# Tuning a minibinder against a DUF4926 domain-containing protein

The target is a DUF4926 domain-containing protein from Gemmatimonadota, or possibly one domain of it: MRYATIVEMLDYAGGHDQVVRITTTDDYQVTGIPTSVDTDPEALEVYLRPVGAEDTEIAVLLTHIKDVQIT

The starting design is an 87-residue minibinder: KKKTFIFLLPGFKVKKRYVKDGKFVYELERNGEVLTVSAKFDKEDNYVEFEGISRKRRVRKIIFNAKILSVEMDEKNGEFIVEVEVD

Predicted structure:
Amino acid sequence: MRYATIVEMLDYAGGHDQVVRITTTDDYQVTGIPTSVDTDPEALEVYLRPVGAEDTEIAVLLTHIKDVQIT
Amino acid sequence: KKKTFIFLLPGFKVKKRYVKDGKFVYELERNGEVLTVSAKFDKEDNYVEFEGISRKRRVRKIIFNAKILSVEMDEKNGEFIVEVEVD
């Protein structure tokens, strides 16, 4: 999946409180609602809030994402 | 109140770890990519800072009125985990 598509999908899901499944370049999967997407070249990360874990945030580097699926 | 922050870093290996001036530092590497992650409690201003630094990037998150409960780099699951208590 192209980088621009990844960012667009994360922004869309975050703006609509939709759950995404992210697949990393190492084939790890993480699921949650995007809470912020930072495309600043010095940051390049998305934060996720897992469903059912309101007190947890997971940061993922955008360059480590190969696929995003809205669920 | 407790909060957990996870920086997902699959495939990264710990090359060096140390504590200096209240800062927990992990130097990580994956296929030539070098990344330093850290967590710091600042006593003077009562905040927690998480930081990820590479040659081209500096990721920073600050949480006010918080204290560090634990810091761990779990290589098997690729997770840099910081648990904080927020007032």
């Amino acid at each position: 999946m192209r980088y621009a598509t990844i960012v667009e999908m994360l922004d869309y899901a975050g703006g609509h409180d939709q759950v995404v499944r992210i697949t990393t370049t190492d084939d790890y999967q993480v699921t949650g609602i995007p809470t912020s997407v930072d495309t600043d070249p010095e940051a390049l990360e998305v934060y996720l809030r897992p469903v059912g874990a309101e007190d947890t945030e997971i940061a993922v580097l955008l360059t480590h994402i190969k696929d995003v699926q809205i669920t | 109140k407790k909060k957990t922050f996870i920086f997902l870093l699959p495939g990264f290996k710990v090359k060096k770890r140390y504590v200096k001036d209240g800062k927990f530092v992990y130097e990580l590497e994956r296929n030539g990519e070098v990344l330093t992650v850290s967590a710091k409690f600042d006593k003077e201003d009562n905040y927690v800072e998480f930081e990820g630094i590479s040659r081209k990037r500096r990721v920073r998150k600050i949480i006010f009125n918080a204290k560090i409960l634990s810091v761990e780099m779990d290589e098997k699951n690729g997770e840099f985990i910081v648990e904080v208590e927020v007032d």

The site centres on an exposed strand of the target. Binder Thr4, Ile6 and Leu8, in the first strand, form backbone hydrogen bonds with target Asp55, Glu57 and Ala59, while the Ile6 and Leu8 side chains meet target Val30, Ile58 and Val60. Around this pairing, the binder also reaches target Asp26 and Tyr28, His64 in a short helix, and the stretch from Glu42 to Tyr47.

All structures and binding effects described here are predictions, with no measurements behind them. Each round mutates the parent, meaning the best design so far.

## The Asp26 loop and the paired strand

Round 1 makes Arg30Gln in the binder's third strand, and the mutation is expected to hurt. Arg30 forms a salt bridge with target Asp26, which neutral glutamine cannot reproduce. Losing that attraction is a plausible cause, though the mutant cannot be placed reliably on the target.

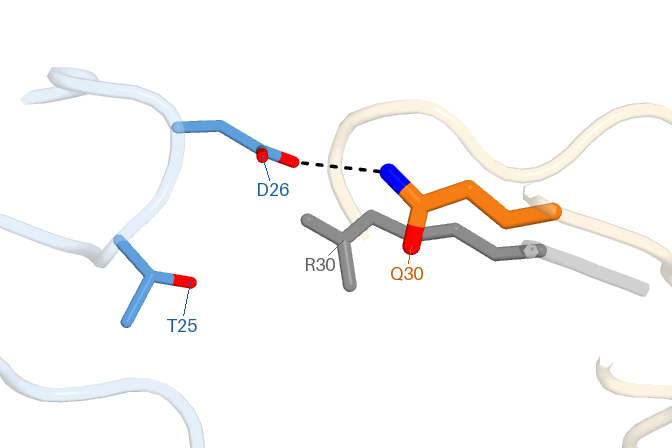
Binder Arg30Gln beside target Thr25 and Asp26, with the old side chain gray, the new one orange and target residues blue. These views use one predicted model apiece and draw its polar contacts as dashes; some don't hold up in repeat predictions, and the text doesn't count them.

Lys3Leu, in the first strand, is predicted to hurt in round 2. Lys3 only grazes target Asp55, and the leucine version yields no trustworthy complex. A positive charge may be useful near this acidic stretch, but so light a contact explains little.

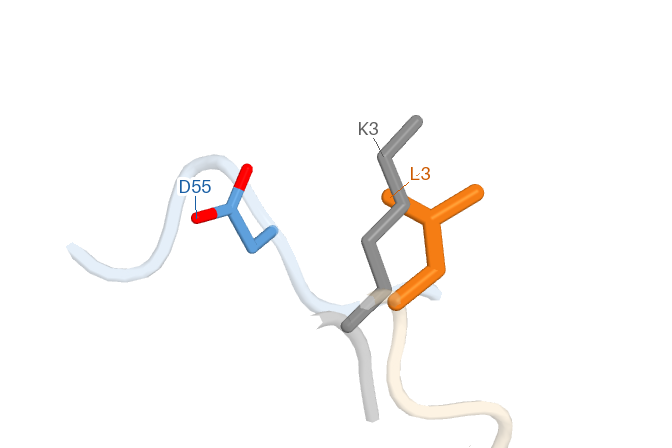
Binder Lys3Leu near target Asp55.

Round 3 tries Leu8Met, which is also expected to hurt. Leu8 rests against target Val30 and Val60 while its backbone bonds to target Ala59. With methionine, the docking becomes uncertain. Both side chains are hydrophobic, so this patch may prefer leucine's branched shape to a longer, more flexible chain.

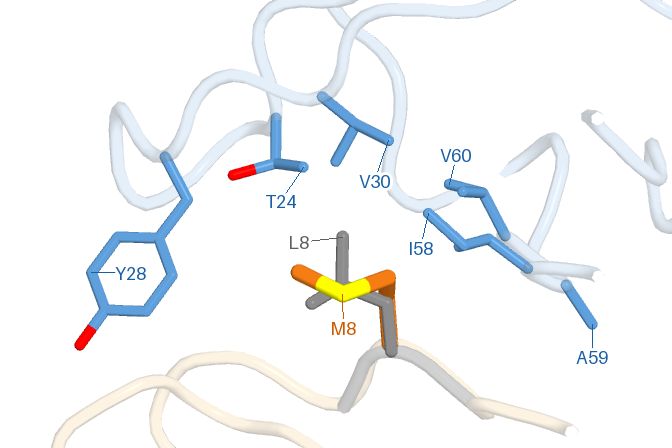
Binder Leu8Met among target Thr24, Tyr28, Val30, Ile58, Ala59 and Val60.

## Around Leu61 and the Glu42 loop

Round 4 makes Leu35Ile in the fourth strand, which is expected to help and gives the new parent. Leu35 has no consistent contact, whereas Ile35 brushes target Leu61 and His64. Elsewhere, binder Thr4, Arg30 and Glu33 gain packing against target Thr56, Asp26 and His64, respectively, and binder Val59 leaves target Ala43. Beta-branched residues suit strands, so isoleucine may act mainly by steadying the binder's sheet.

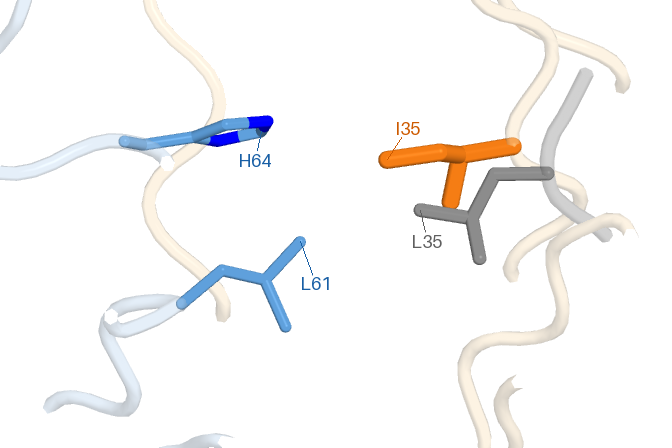
Binder Leu35Ile next to target Leu61 and His64.

Arg57Trp and Arg58His come together in round 5, with little predicted effect, so the parent stays. In its loop, binder Arg57 lies against target Glu42, Ala43 and Leu44 and hydrogen-bonds to Thr63. Tryptophan keeps only Glu42 of these and adds target Leu61. His58 retains the backbone bond from Arg58 to target Glu42, while binder Glu33 loses its packing on target His64. The gains and losses may roughly cancel.

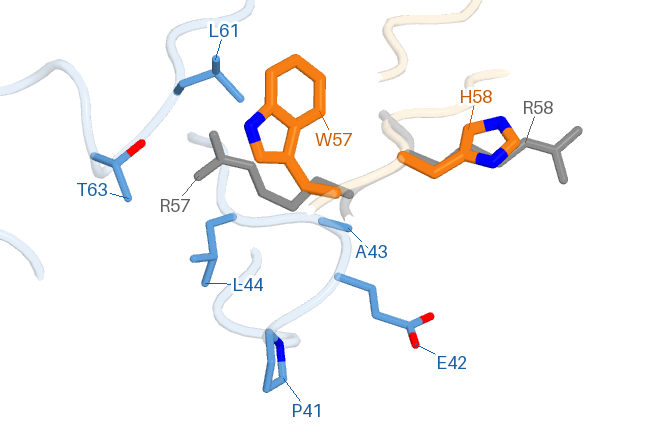
Binder Arg57Trp and Arg58His with target Pro41 to Leu44, Leu61 and Thr63.

In round 6, Arg57Lys is expected to be about neutral and is not kept. Lysine preserves the hydrogen bond to target Thr63 but gives up the packing along target Glu42 to Leu44. Together with round 5, this suggests that arginine's particular contacts here are dispensable.

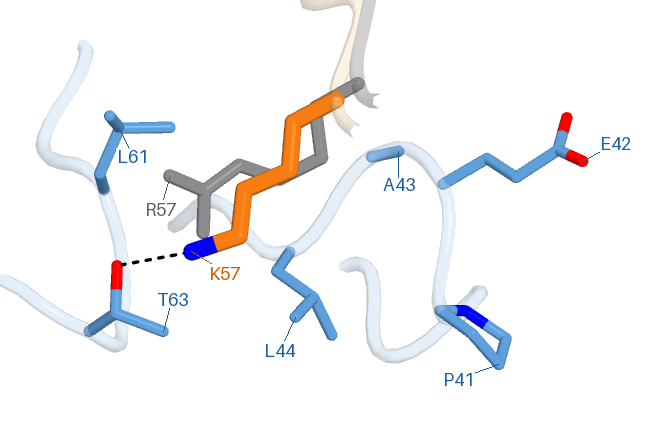
Binder Arg57Lys beside target Pro41 to Leu44, Leu61 and Thr63.

## The binder's first strand and the loop after it

Round 7 introduces Phe5Lys, which is expected to hurt badly. Phe5 lies against target Glu57 in the middle of the strand pairing. Lysine might seem a natural partner for glutamate, yet no reliable binding arrangement emerges. The ring probably supplies a broad packing surface, or support for the strand, that a flexible charged chain cannot.

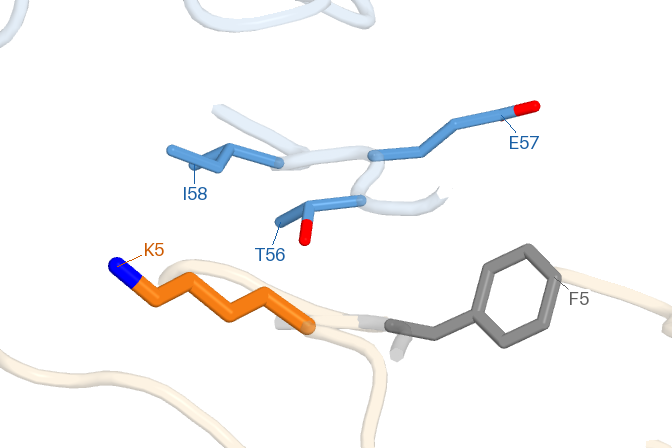
Binder Phe5Lys, laid onto the parent's pose, with target Thr56, Glu57 and Ile58.

For Leu9Phe, the loop mutation of round 8, the prediction is that it hurts. A glancing contact with target His64 becomes one with target Leu61. Binder Lys3 gains a salt bridge to target Glu57, and binder Ile6 and Leu8 pick up target Thr56 and Ile58. However, binder Thr4, Phe7 and Pro10 lose their packing on target Thr56, Leu61 and Asp26, respectively. The larger ring seems to shift how the whole strand sits.

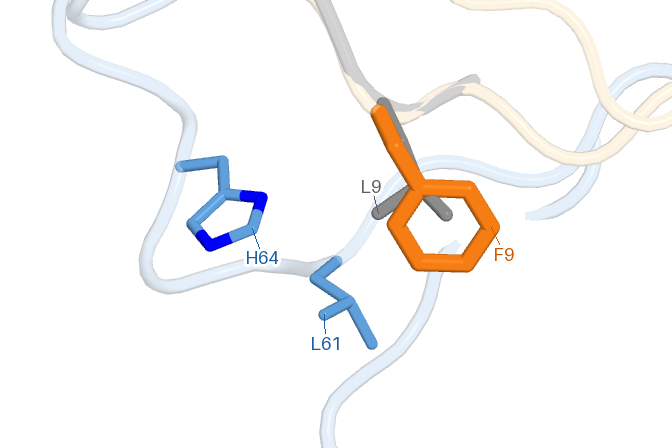
Binder Leu9Phe near target Leu61 and His64.

Next along the loop, Pro10Arg is expected to help, and round 9 carries it forward. Proline touches target Thr24, Asp26 and Tyr28. Arginine lets go of Thr24, keeps the others and adds a salt bridge to Asp26. Binder Arg30 meanwhile leaves Asp26 to hydrogen-bond with target His64, on which binder Glu33 no longer packs. The benefit plausibly comes from one side chain both covering the tyrosine and pairing with the acid.

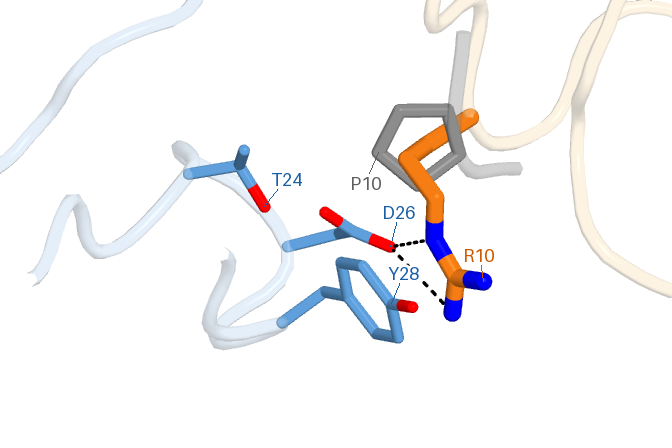
Binder Pro10Arg against target Thr24, Asp26 and Tyr28.

## The binder's fourth and sixth strands

Round 10 reverses a charge in the sixth strand with Lys61Glu, a change predicted to hurt. Binder Lys61 lies along target Tyr47 and forms a salt bridge with target Glu57. Glutamate holds neither contact, and is probably repelled by the target's carboxylate.

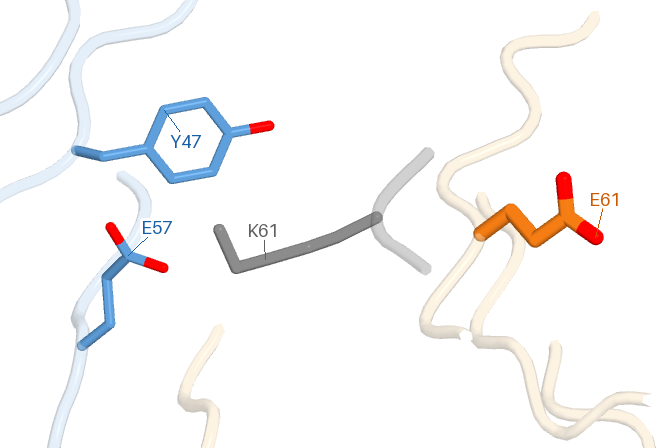
Binder Lys61Glu with target Tyr47 and Glu57.

Ile35Arg, in round 11, is expected to hurt a great deal. Isoleucine skims target Leu61, and arginine likewise only skims target Leu61 and His64. The losses appear nearby: binder Phe7 comes off Leu61, and His64 loses both its packing with binder Phe12 and its hydrogen bond with binder Glu33. A long, charged chain here apparently unsettles the residues that do the contacting.

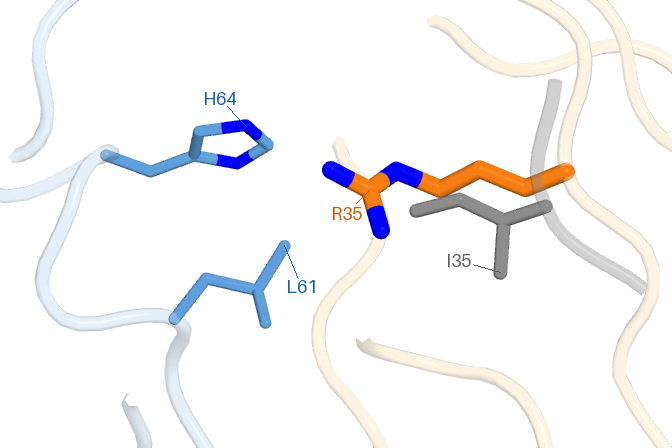
Binder Ile35Arg beside target Leu61 and His64.

Round 12 tests Arg58His alone, with no appreciable change expected, and the parent keeps arginine. Either residue hydrogen-bonds to target Glu42 through the backbone, which likely explains why swapping the side chain matters so little.

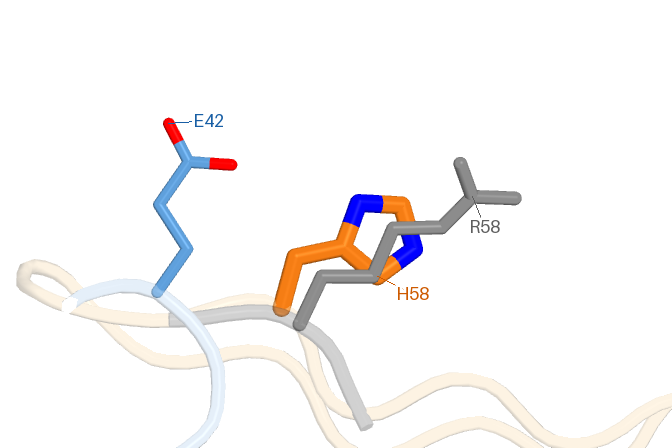
Binder Arg58His next to target Glu42.

## The flanks at Tyr28 and Tyr47

In round 13, Arg10Val is predicted to hurt. Valine still sits against target Asp26 and Tyr28 but cannot form the salt bridge. Binder Arg30 returns to pair with Asp26, giving up its hydrogen bond to target His64. As with proline, nonpolar packing alone seems to be worth less here than packing combined with a polar bond.

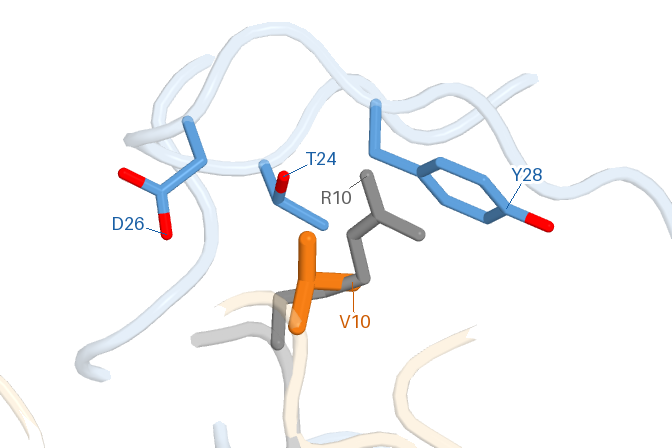
Binder Arg10Val with target Thr24, Asp26 and Tyr28.

Round 14 combines Leu9Phe with Lys61Arg, and the pair is expected to hurt severely. Arg61 keeps lysine's packing on target Tyr47 and salt bridge to target Glu57, while Phe9 loses leucine's faint touch on target Leu61. Binder Phe7 and Leu8 separate from target Leu61 and Val60, and binder Arg30 drops its bond to target His64. Leu9Phe is a suspect after round 8, but the parent differs and Lys61Arg is never tested alone, so the blame cannot be divided.

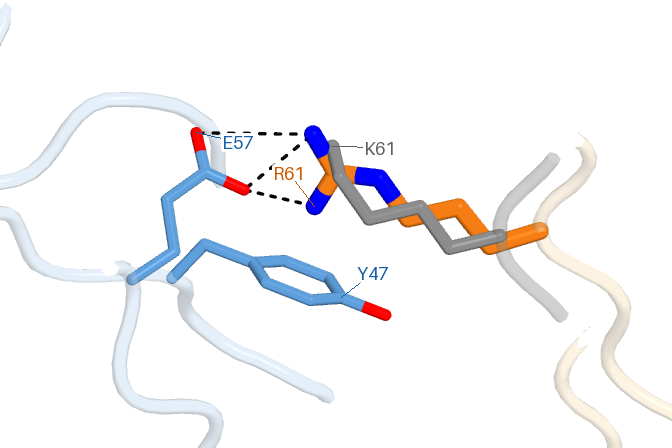
Binder Lys61Arg beside target Tyr47 and Glu57.

Shortening a side chain in the eighth strand with Glu79Asp is expected to hurt in round 15. Glu79 just reaches target Tyr28, whereas aspartate makes no lasting contact. The hydrogen bond from binder Glu33 to target His64 also disappears. Reduced reach or aspartate's poorer fit to strands could contribute, but the contacts offer no firm explanation.

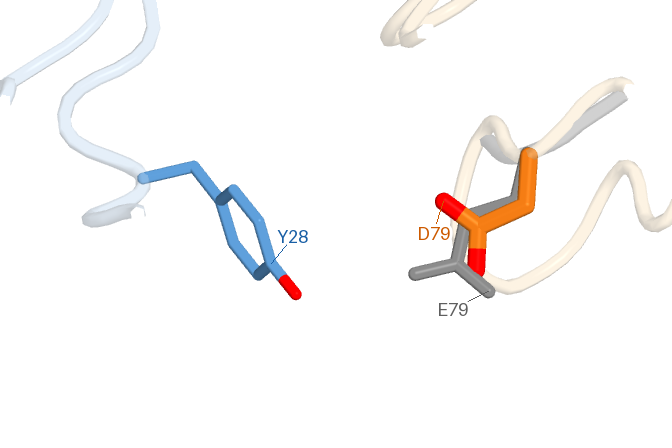
Binder Glu79Asp near target Tyr28.

Round 16 pairs Arg10His with Glu79Met, which together are expected to help, and both are kept. His10 stays against target Asp26 and Tyr28, with a hydrogen bond to Asp26 replacing the salt bridge. Met79, like glutamate, only brushes Tyr28. Binder Glu33 regains packing on target His64, while binder Arg30 loses its bond to His64 and binder Phe7 leaves target Ala59. Histidine may fit this spot well, and methionine removes a negative charge facing an acidic target, but neither mutation can be credited alone.

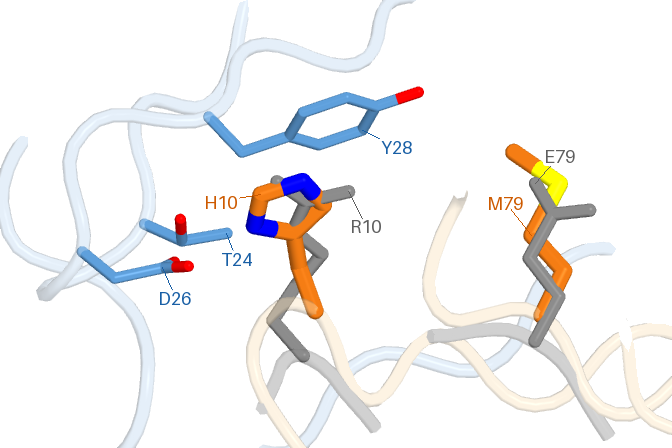
Binder Arg10His and Glu79Met with target Thr24, Asp26 and Tyr28.

## The interface as a whole

The best design carries Arg10His on top of Pro10Arg (a net Pro10His), along with Leu35Ile and Glu79Met. It is predicted to be far better than the start, and its interface is modelled with confidence.

Its sequence is: KKKTFIFLLHGFKVKKRYVKDGKFVYELERNGEVITVSAKFDKEDNYVEFEGISRKRRVRKIIFNAKILSVEMDEKNGMFIVEVEVD

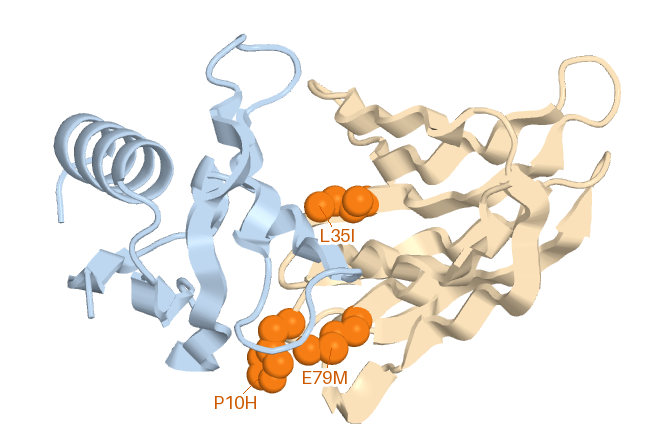
The whole final complex, with the target pale blue, the binder pale orange and side chains that differ from the start as orange spheres.

The predictions favor a binder that pairs with the target's Asp55 to Ala59 stretch through the backbone of positions 4, 6 and 8. Along that strand they prefer aromatic Phe5 against target Glu57, and branched Leu8 against target Val30 and Val60. Binder Phe7 on target Leu61 also looks worth preserving, since several poorer variants lose that contact.

On the flanks, they favor a side chain at binder position 10 that both covers target Tyr28 and makes a polar bond to target Asp26, either arginine or histidine accompanied by Met79. Binder Lys61 suits target Tyr47 and Glu57. Beta-branched, hydrophobic Ile35 appears to support the region where binder Phe12 and Glu33 meet target His64. Binder positions 57 and 58 tolerate the substitutions tried.

The binder changes they disfavor are removing the positive charge at position 3 or 30 (tested only in the starting design), methionine at 8, phenylalanine at 9, valine at 10, an acid at 61 and aspartate at 79. The largest predicted penalties from single mutations come from putting a long, positively charged side chain at hydrophobic position 5 or 35, even though the target is acidic.